Fitting a nanobody to an OmpA-like domain

A phenylalanine sits in a loop of an OmpA-like domain-containing protein from a Hydrogenophaga species, the only aromatic residue in a site that also takes in a helix and a strand. This site was the target for a 125-residue nanobody, which a script altered step by step, always working from the best design so far. Every structure and outcome described here was computed, and none was measured.

The target, possibly one domain of the full protein: MDVPGTSAFDKGRSAVTPGLARQLNDLGKRLESRPTFRVHIVGNGDEGRSDAANRLLAQDRAMSVRDYLLARGADITRLTTEGKAGSRVLELRVEK

The starting nanobody: DVQLVESGGGLVQPGGSLRLSCAASGRSISTYTMGWFRQAPGKAREFVVAINPDGSTNDAVSLEGRFTISRDNAKNTVYLQINSLRPEDTAVYYCASVNLPLIVYITDEEFFDYWGQGTLVTVSS

In silico complex, binder last:
């Protein structure tokens, strides 16, 4: 299976890319209309150095996504973050 | 944008297996998260399993790995393999989709945009 669309992050970076930003805008609108939902954000970090370094990058990425959503009006009490070494994708688990 | 049609439902005996298909048309599903939901009589619709564009999957907490999703992008089709069927698996099974390719593990039905009409699975007791 091909990697879906463009990268969520540039290599070694935690800034939200324009492609990810579009999808986070869509997600944010859905969350705005569903105020009881919570989102657990798991960042990805598979850059090949060490588990510790990958986990730190992954956490930074998760926090960038959280901050992006907060800047667009999301409620911080509805967002949690986690960094996971070895993941190639950004995970957003939406719960009631 | 995308139309989904489930098939493969029917009457099965406990302990049996069944494979459901979800044929998609209108658009390629290669960037979609595809999911299966089910609704037993008198109950709310519940998440079963989903497959993300990158091939990773996530299942509902208590289904004990008996439900396996797969996708065939060349045929624009998603499958649900149900093993060790039990009477409580009796339900209408729905295929659903959402196009957020950089964001995985969407499991709540309110985030899925396109739905099939459902296919009935009846497990005899």

Residues are numbered sequentially along each chain, without an antibody numbering scheme. At the start, the binder relied on its CDR3 loop. Its residues L100 to I103 gathered around the target's helix residue Q23, and its V104 paired backbone to backbone with the target's strand. Further along, binder F111 nestled against that phenylalanine, F37, and its neighbors, while binder E110 and D113 formed salt bridges with target R34 and R30, respectively.

The first step, S30W+D54Y+L102N, was predicted to bind more tightly. In CDR1, W30 reached target P4, where serine had made no steady contact. In CDR2, the aspartate had only grazed target V89, whereas Y54 lay against M1, D2, V3 and V89 and hydrogen-bonded to T6. In CDR3, N102 gave up leucine's packing on target T6, S7 and L20 but added hydrogen bonds to Q23 and the backbones of L90 and L92, linking helix and strand. This step alone could not divide the credit, and all three substitutions were carried forward.

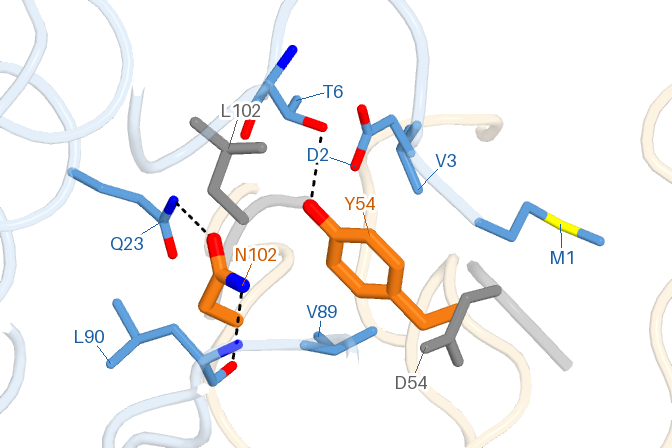
L102N and D54Y near target M1, D2, V3, T6, Q23, V89 and L90, with old side chains in gray, new ones in orange and target residues in blue. The close-ups each come from a single predicted structure, whose polar contacts are dashed; the discussion ignores those that don't recur across predictions.

Next came V98T, which was predicted to bind much more weakly. Both side chains at this CDR3 position only brushed target R30, so direct contacts did not explain the drop. Binder N102 lost hydrogen bonds to target Q23 and L90, suggesting that the more polar threonine disturbed the loop's shape.

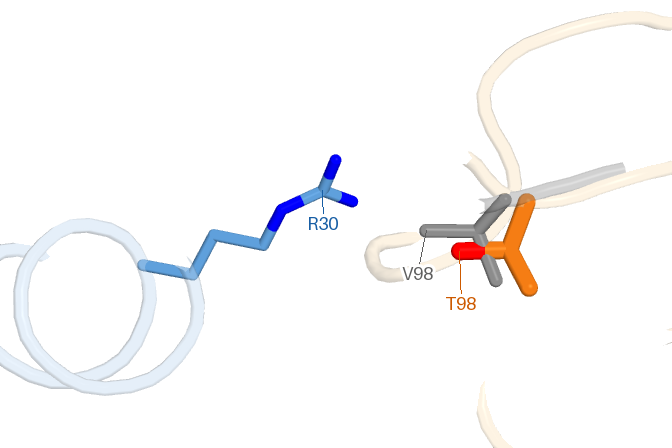
V98T beside target R30.

With Y54F+P101F+I103L, the nanobody was predicted to bind more weakly. Lacking tyrosine's hydroxyl, F54 lost the hydrogen bonds to target T6 and held on only to V89. F101 touched the same target residues as proline, T6 and Q23, and L103 drew back from target L27, L92 and V94, where isoleucine had packed. Either loss could have mattered.

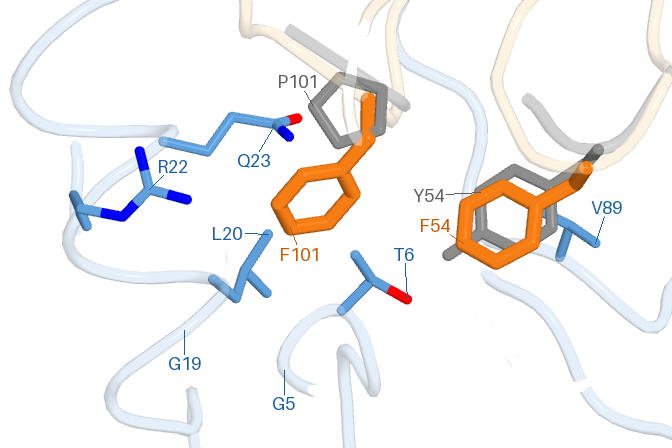
Y54F and P101F with target residues including T6, Q23 and V89.

D108A, in CDR3, was predicted to bind more weakly. Alanine still touched target F37 but gave up the aspartate's packing and salt bridge with K96, and binder N102 lost its bonds to the target's strand. A negative charge probably suited this end of the site.

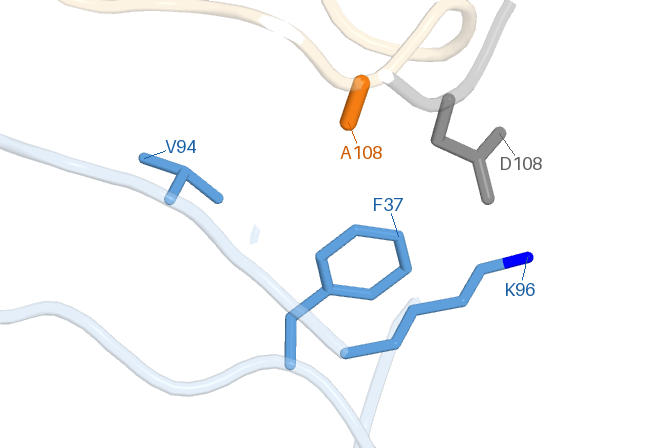
D108A near target F37, V94 and K96.

The combination P101Q+Y105W+E110H was predicted to bind far more weakly. W105 actually gained contacts, including hydrogen bonds to target E91 and the backbone of V94. However, Q101 traded proline's packing on target T6 and Q23 for a backbone hydrogen bond to Q23, and H110 lost glutamate's salt bridge and hydrogen bond to target R34. Those losses, or the removal of a loop-stiffening proline, may have outweighed the gains.

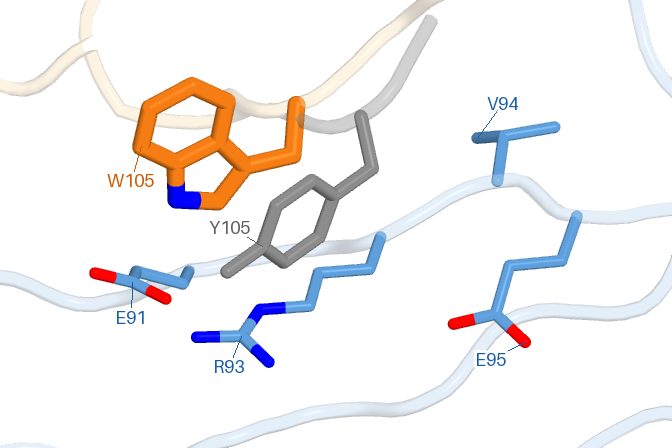
Y105W alongside target E91, R93, V94 and E95.

Y54D restored the original aspartate and was predicted to bind more weakly. The ring's packing on target M1, D2, V3 and V89 disappeared along with the bonds to T6, leaving a glancing touch on P4. Because this isolated one substitution from the first step, it showed that tyrosine contributed in its own right, probably by reaching a surface that a short, charged side chain could not cover.

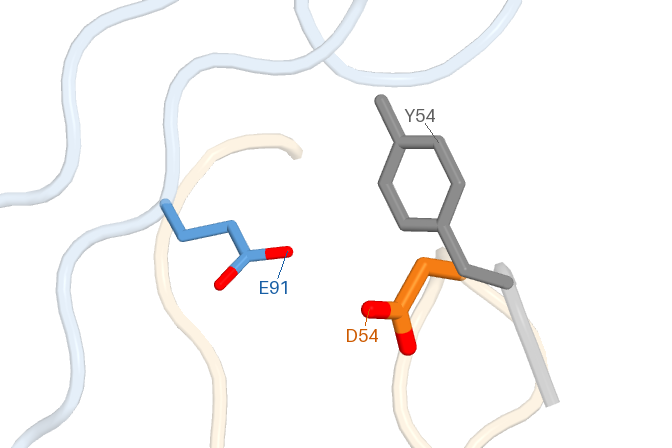
Y54D and target E91, with the old binder laid onto the new pose.

The N102F variant was predicted to bind more weakly. Phenylalanine packed against target A8, L20 and Q23 and kept the hydrogen bonds made by its own backbone. It could not replace those from asparagine's amide to target Q23 and L90, which seemed to be worth more here than added hydrophobic surface.

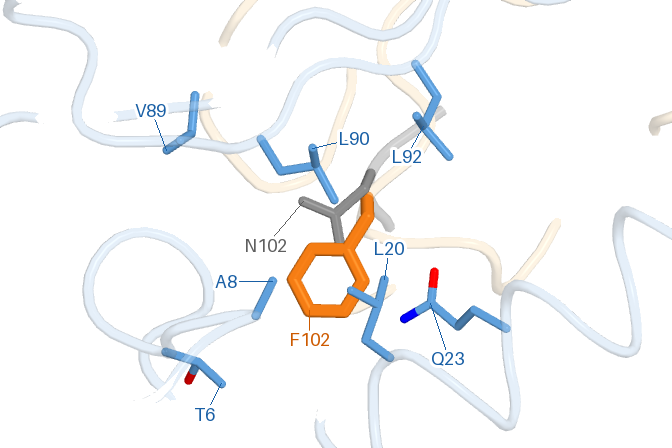
N102F among target residues including A8, L20, Q23, L90 and L92.

V104A was predicted to bind much more tightly. Alanine kept the packing on target E91 and the backbone bond to L92, while losing valine's contact with R93 and backbone bond to V94. Nearby, binder I106 gained target V94 and binder I103 left target L27. These contacts did not explain so large a gain, though a smaller side chain may have let the loop settle more comfortably against the strand. A104 joined W30, Y54 and N102 in the best design so far.

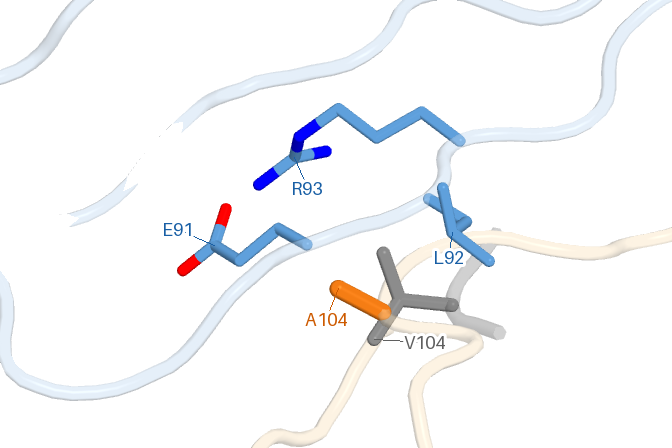
V104A against target E91, L92 and R93.

On that background, N102D was predicted to bind far more weakly, and the complex could not be modelled reliably. Aspartate is nearly the same shape as asparagine, but it is charged and its side chain cannot donate a hydrogen bond. A donor was probably needed for the backbone of target L90.

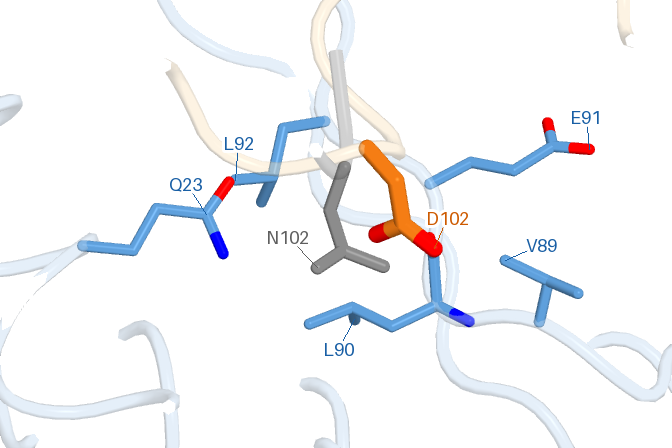
N102D laid onto the earlier design's pose, near target Q23, L90 and L92.

Y54D+L100F+A104V was predicted to bind much more weakly. F100 added target L27 to leucine's contacts on the helix, but D54 lost target V3. V104 touched target V89 and E91 without the backbone bond to L92, and binder Y105 lost its own to target V94. Since two helpful substitutions were undone at once, the result said little about phenylalanine itself.

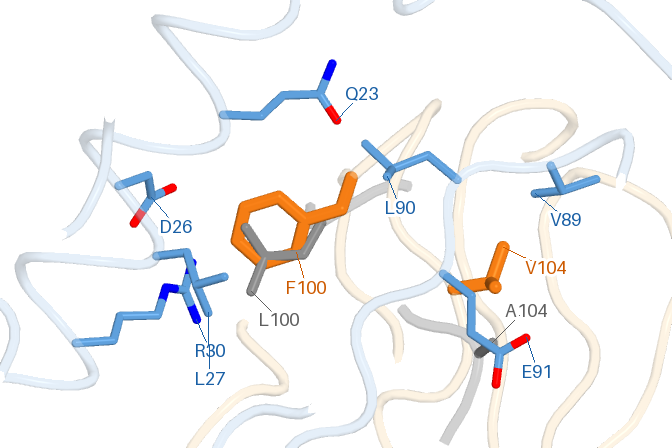
L100F and A104V with target residues including Q23, D26, L27, R30, V89 and E91.

After Y54F+L100R+I106N, the design was predicted to bind far more weakly. No dependable pose emerged, so the new contacts were unknown. In the best design so far, binder Y54 lay on target V3 and V89, L100 on target Q23, D26 and R30, and I106 on target V94. A positive charge near target R30, or a polar amide against V94, could plausibly have been costly.

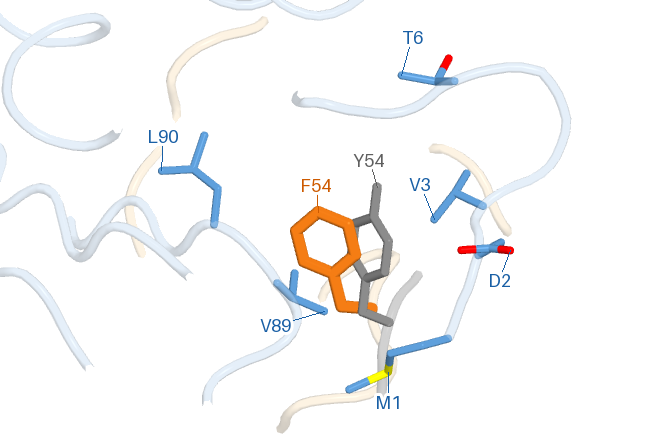
Y54F laid onto the earlier design's pose, near target M1, D2, V3, T6 and V89.

Y105K was predicted to bind about as tightly as the best design so far, and it was not kept. Lysine still rested on target R93 but lost tyrosine's contact with E95 and the backbone bond to V94, while binder T31 picked up target T6. The aromatic ring appeared to be dispensable.

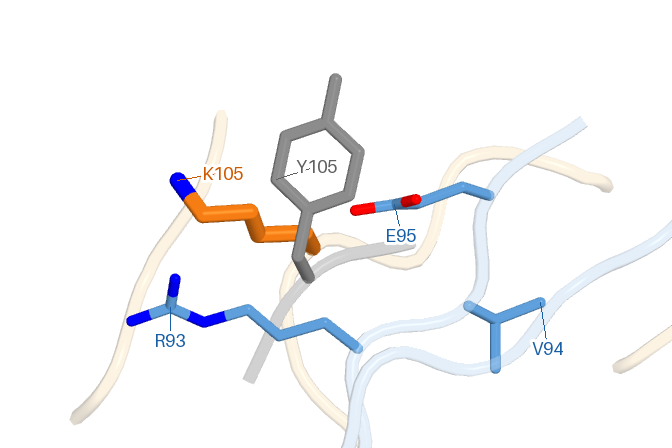
Y105K beside target R93, V94 and E95.

Reversing a charge with D108K gave a design predicted to bind much more weakly. Aspartate had touched target F37, and lysine extended that to V94 and E95, yet binder N102 lost its bonds to the target's strand. Repulsion from target K96 would fit both this and the milder penalty for alanine, although the earlier salt bridge was already absent from the best design so far.

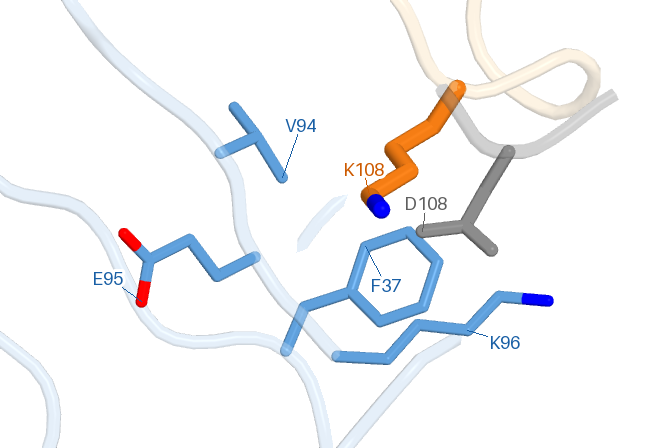
D108K near target F37, V94, E95 and K96.

L100H+A104N+Y105Q was predicted to bind far more weakly and yielded no trustworthy structure. It put a more polar residue where leucine had met the target's helix, enlarged the alanine beside target E91, and removed the ring from target R93. Because lysine had been tolerated at binder position 105, the other two substitutions were likelier causes, but neither was isolated.

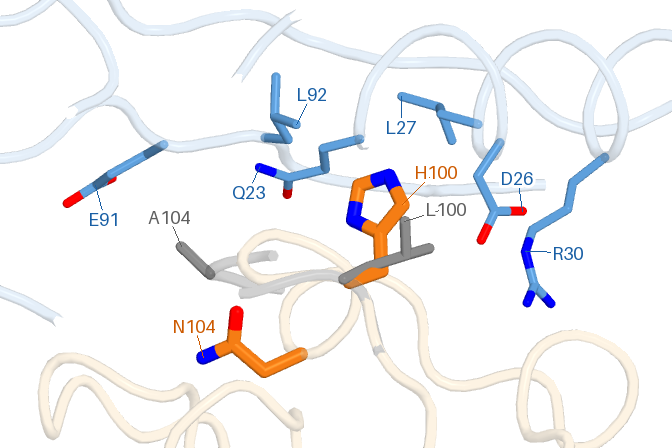
L100H and A104N laid onto the earlier design's pose, with target Q23, D26, L27, R30, E91 and L92.

The N102F+I103V+D108Y design was predicted to bind more weakly. All three side chains packed more broadly: F102 reached target A8 and L20, V103 settled on target L27, L92 and V94, and Y108 stretched from target F37 to K96, bonding to the latter's backbone. But asparagine's side-chain bonds were gone, and binder Y105 and I106 lost their hold on target V94. The extra packing apparently did not compensate.

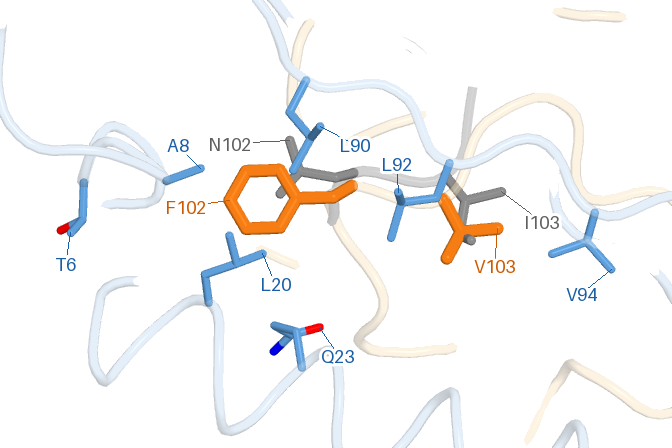
N102F and I103V among target residues including A8, L20, Q23, L90, L92 and V94.

L100V+N102T+D108E was predicted to bind far more weakly, with a pose too uncertain to reveal contacts. It shortened the leucine on the target's helix, removed the amide that bonded to target Q23 and L90, and lengthened the acidic side chain beside target F37. The earlier single substitutions at binder position 102 made the missing amide a plausible cause, though any of the three could have contributed.

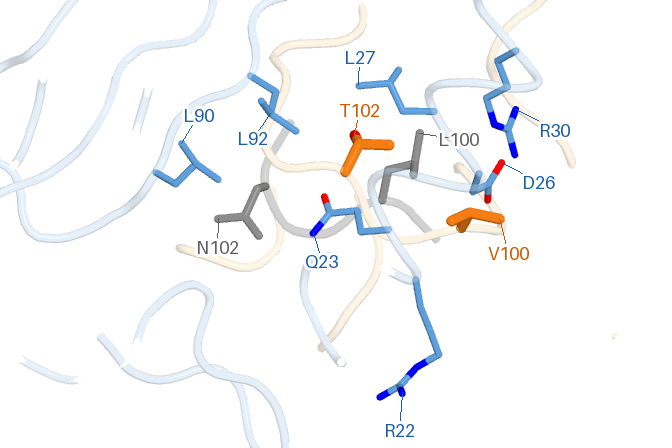
N102T and L100V laid onto the earlier design's pose, with target residues including Q23, D26, R30, L90 and L92.

With P53F+N102S+Y105I, the nanobody was predicted to bind much more weakly, and it shifted on the target. In CDR2, F53 rested on target V3, which proline had only skimmed. S102 lost all of asparagine's hydrogen bonds and hardly reached target Q23, while I105 took over the backbone pairing with target L92. Serine may have been too short to link helix and strand, though its effect could not be separated from the others.

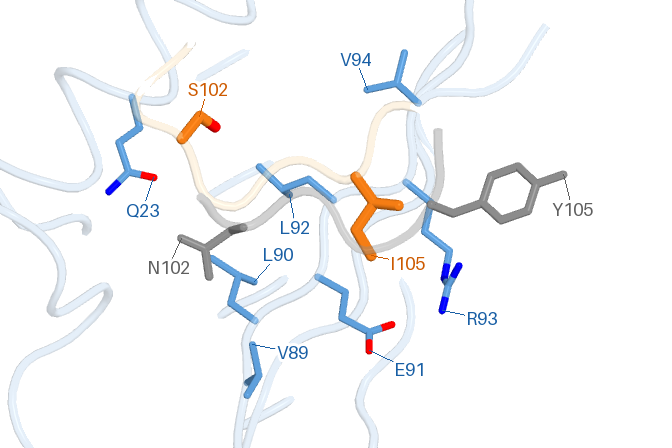
Y105I and N102S with target residues including Q23, E91, L92, R93 and V94.

Y54D+N102A+I103L was predicted to bind far more weakly and could not be placed reliably on the target. It removed the ring that had covered target V3 and V89 and the amide that had bonded to target Q23 and L90, and it reshaped an isoleucine that had made only light contact. Replacing binder Y54 or N102 alone had already been unfavorable, so the two losses may have added up.

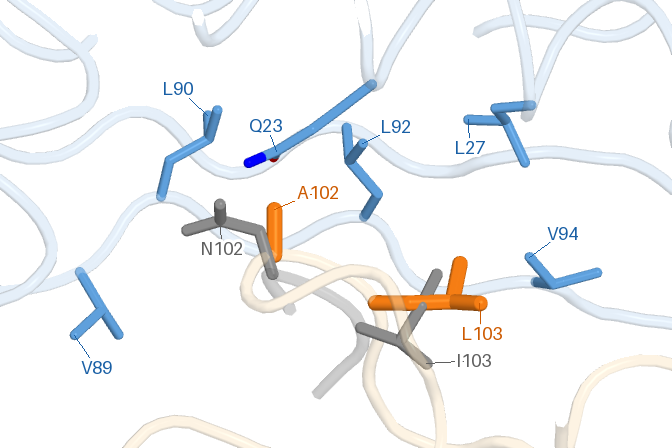
N102A and I103L laid onto the earlier design's pose, near target Q23, L27, V89, L90, L92 and V94.

The best design overall carried S30W+D54Y+L102N+V104A. It was predicted to bind much more tightly than the starting nanobody, and its interface was modelled with confidence.

Its sequence: DVQLVESGGGLVQPGGSLRLSCAASGRSIWTYTMGWFRQAPGKAREFVVAINPYGSTNDAVSLEGRFTISRDNAKNTVYLQINSLRPEDTAVYYCASVNLPNIAYITDEEFFDYWGQGTLVTVSS

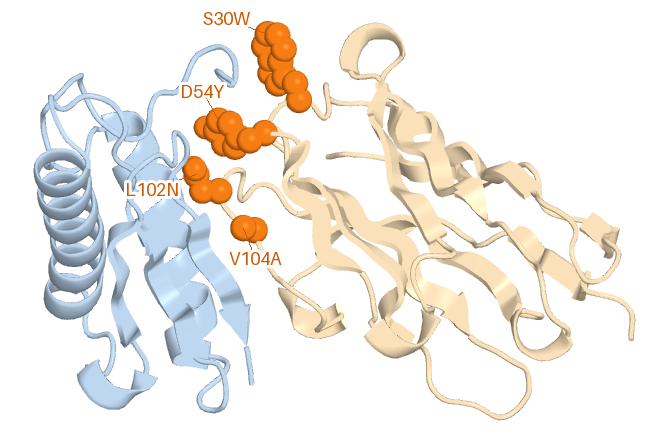
The whole final complex, with the target in pale blue, the binder in pale orange and the side chains that differ from the start as orange spheres.

Against this target, the predictions favored a CDR3 that paired with the strand at target L92 and V94 while holding the helix at Q23. Asparagine at binder position 102 did both, and every design that replaced it was predicted to bind more weakly. A small alanine was strongly preferred to valine at 104. Tyrosine was favored over aspartate at 54, beside target V3 and V89, and aspartate over alanine or lysine at 108, near target F37 and K96. Position 105 accepted either tyrosine or lysine.

Binder L100 on the helix, I106 on target V94, E110 by target R34, F111 against target F37 and the salt bridge from D113 to target R30 also formed part of the modelled interface, as did binder W30 and P101, but none was tested alone. The predictions argued most clearly against a negative charge at binder position 102, a positive one at 108 and threonine at 98, and they gave no support to trading the amide's hydrogen bonds at 102 for broader packing.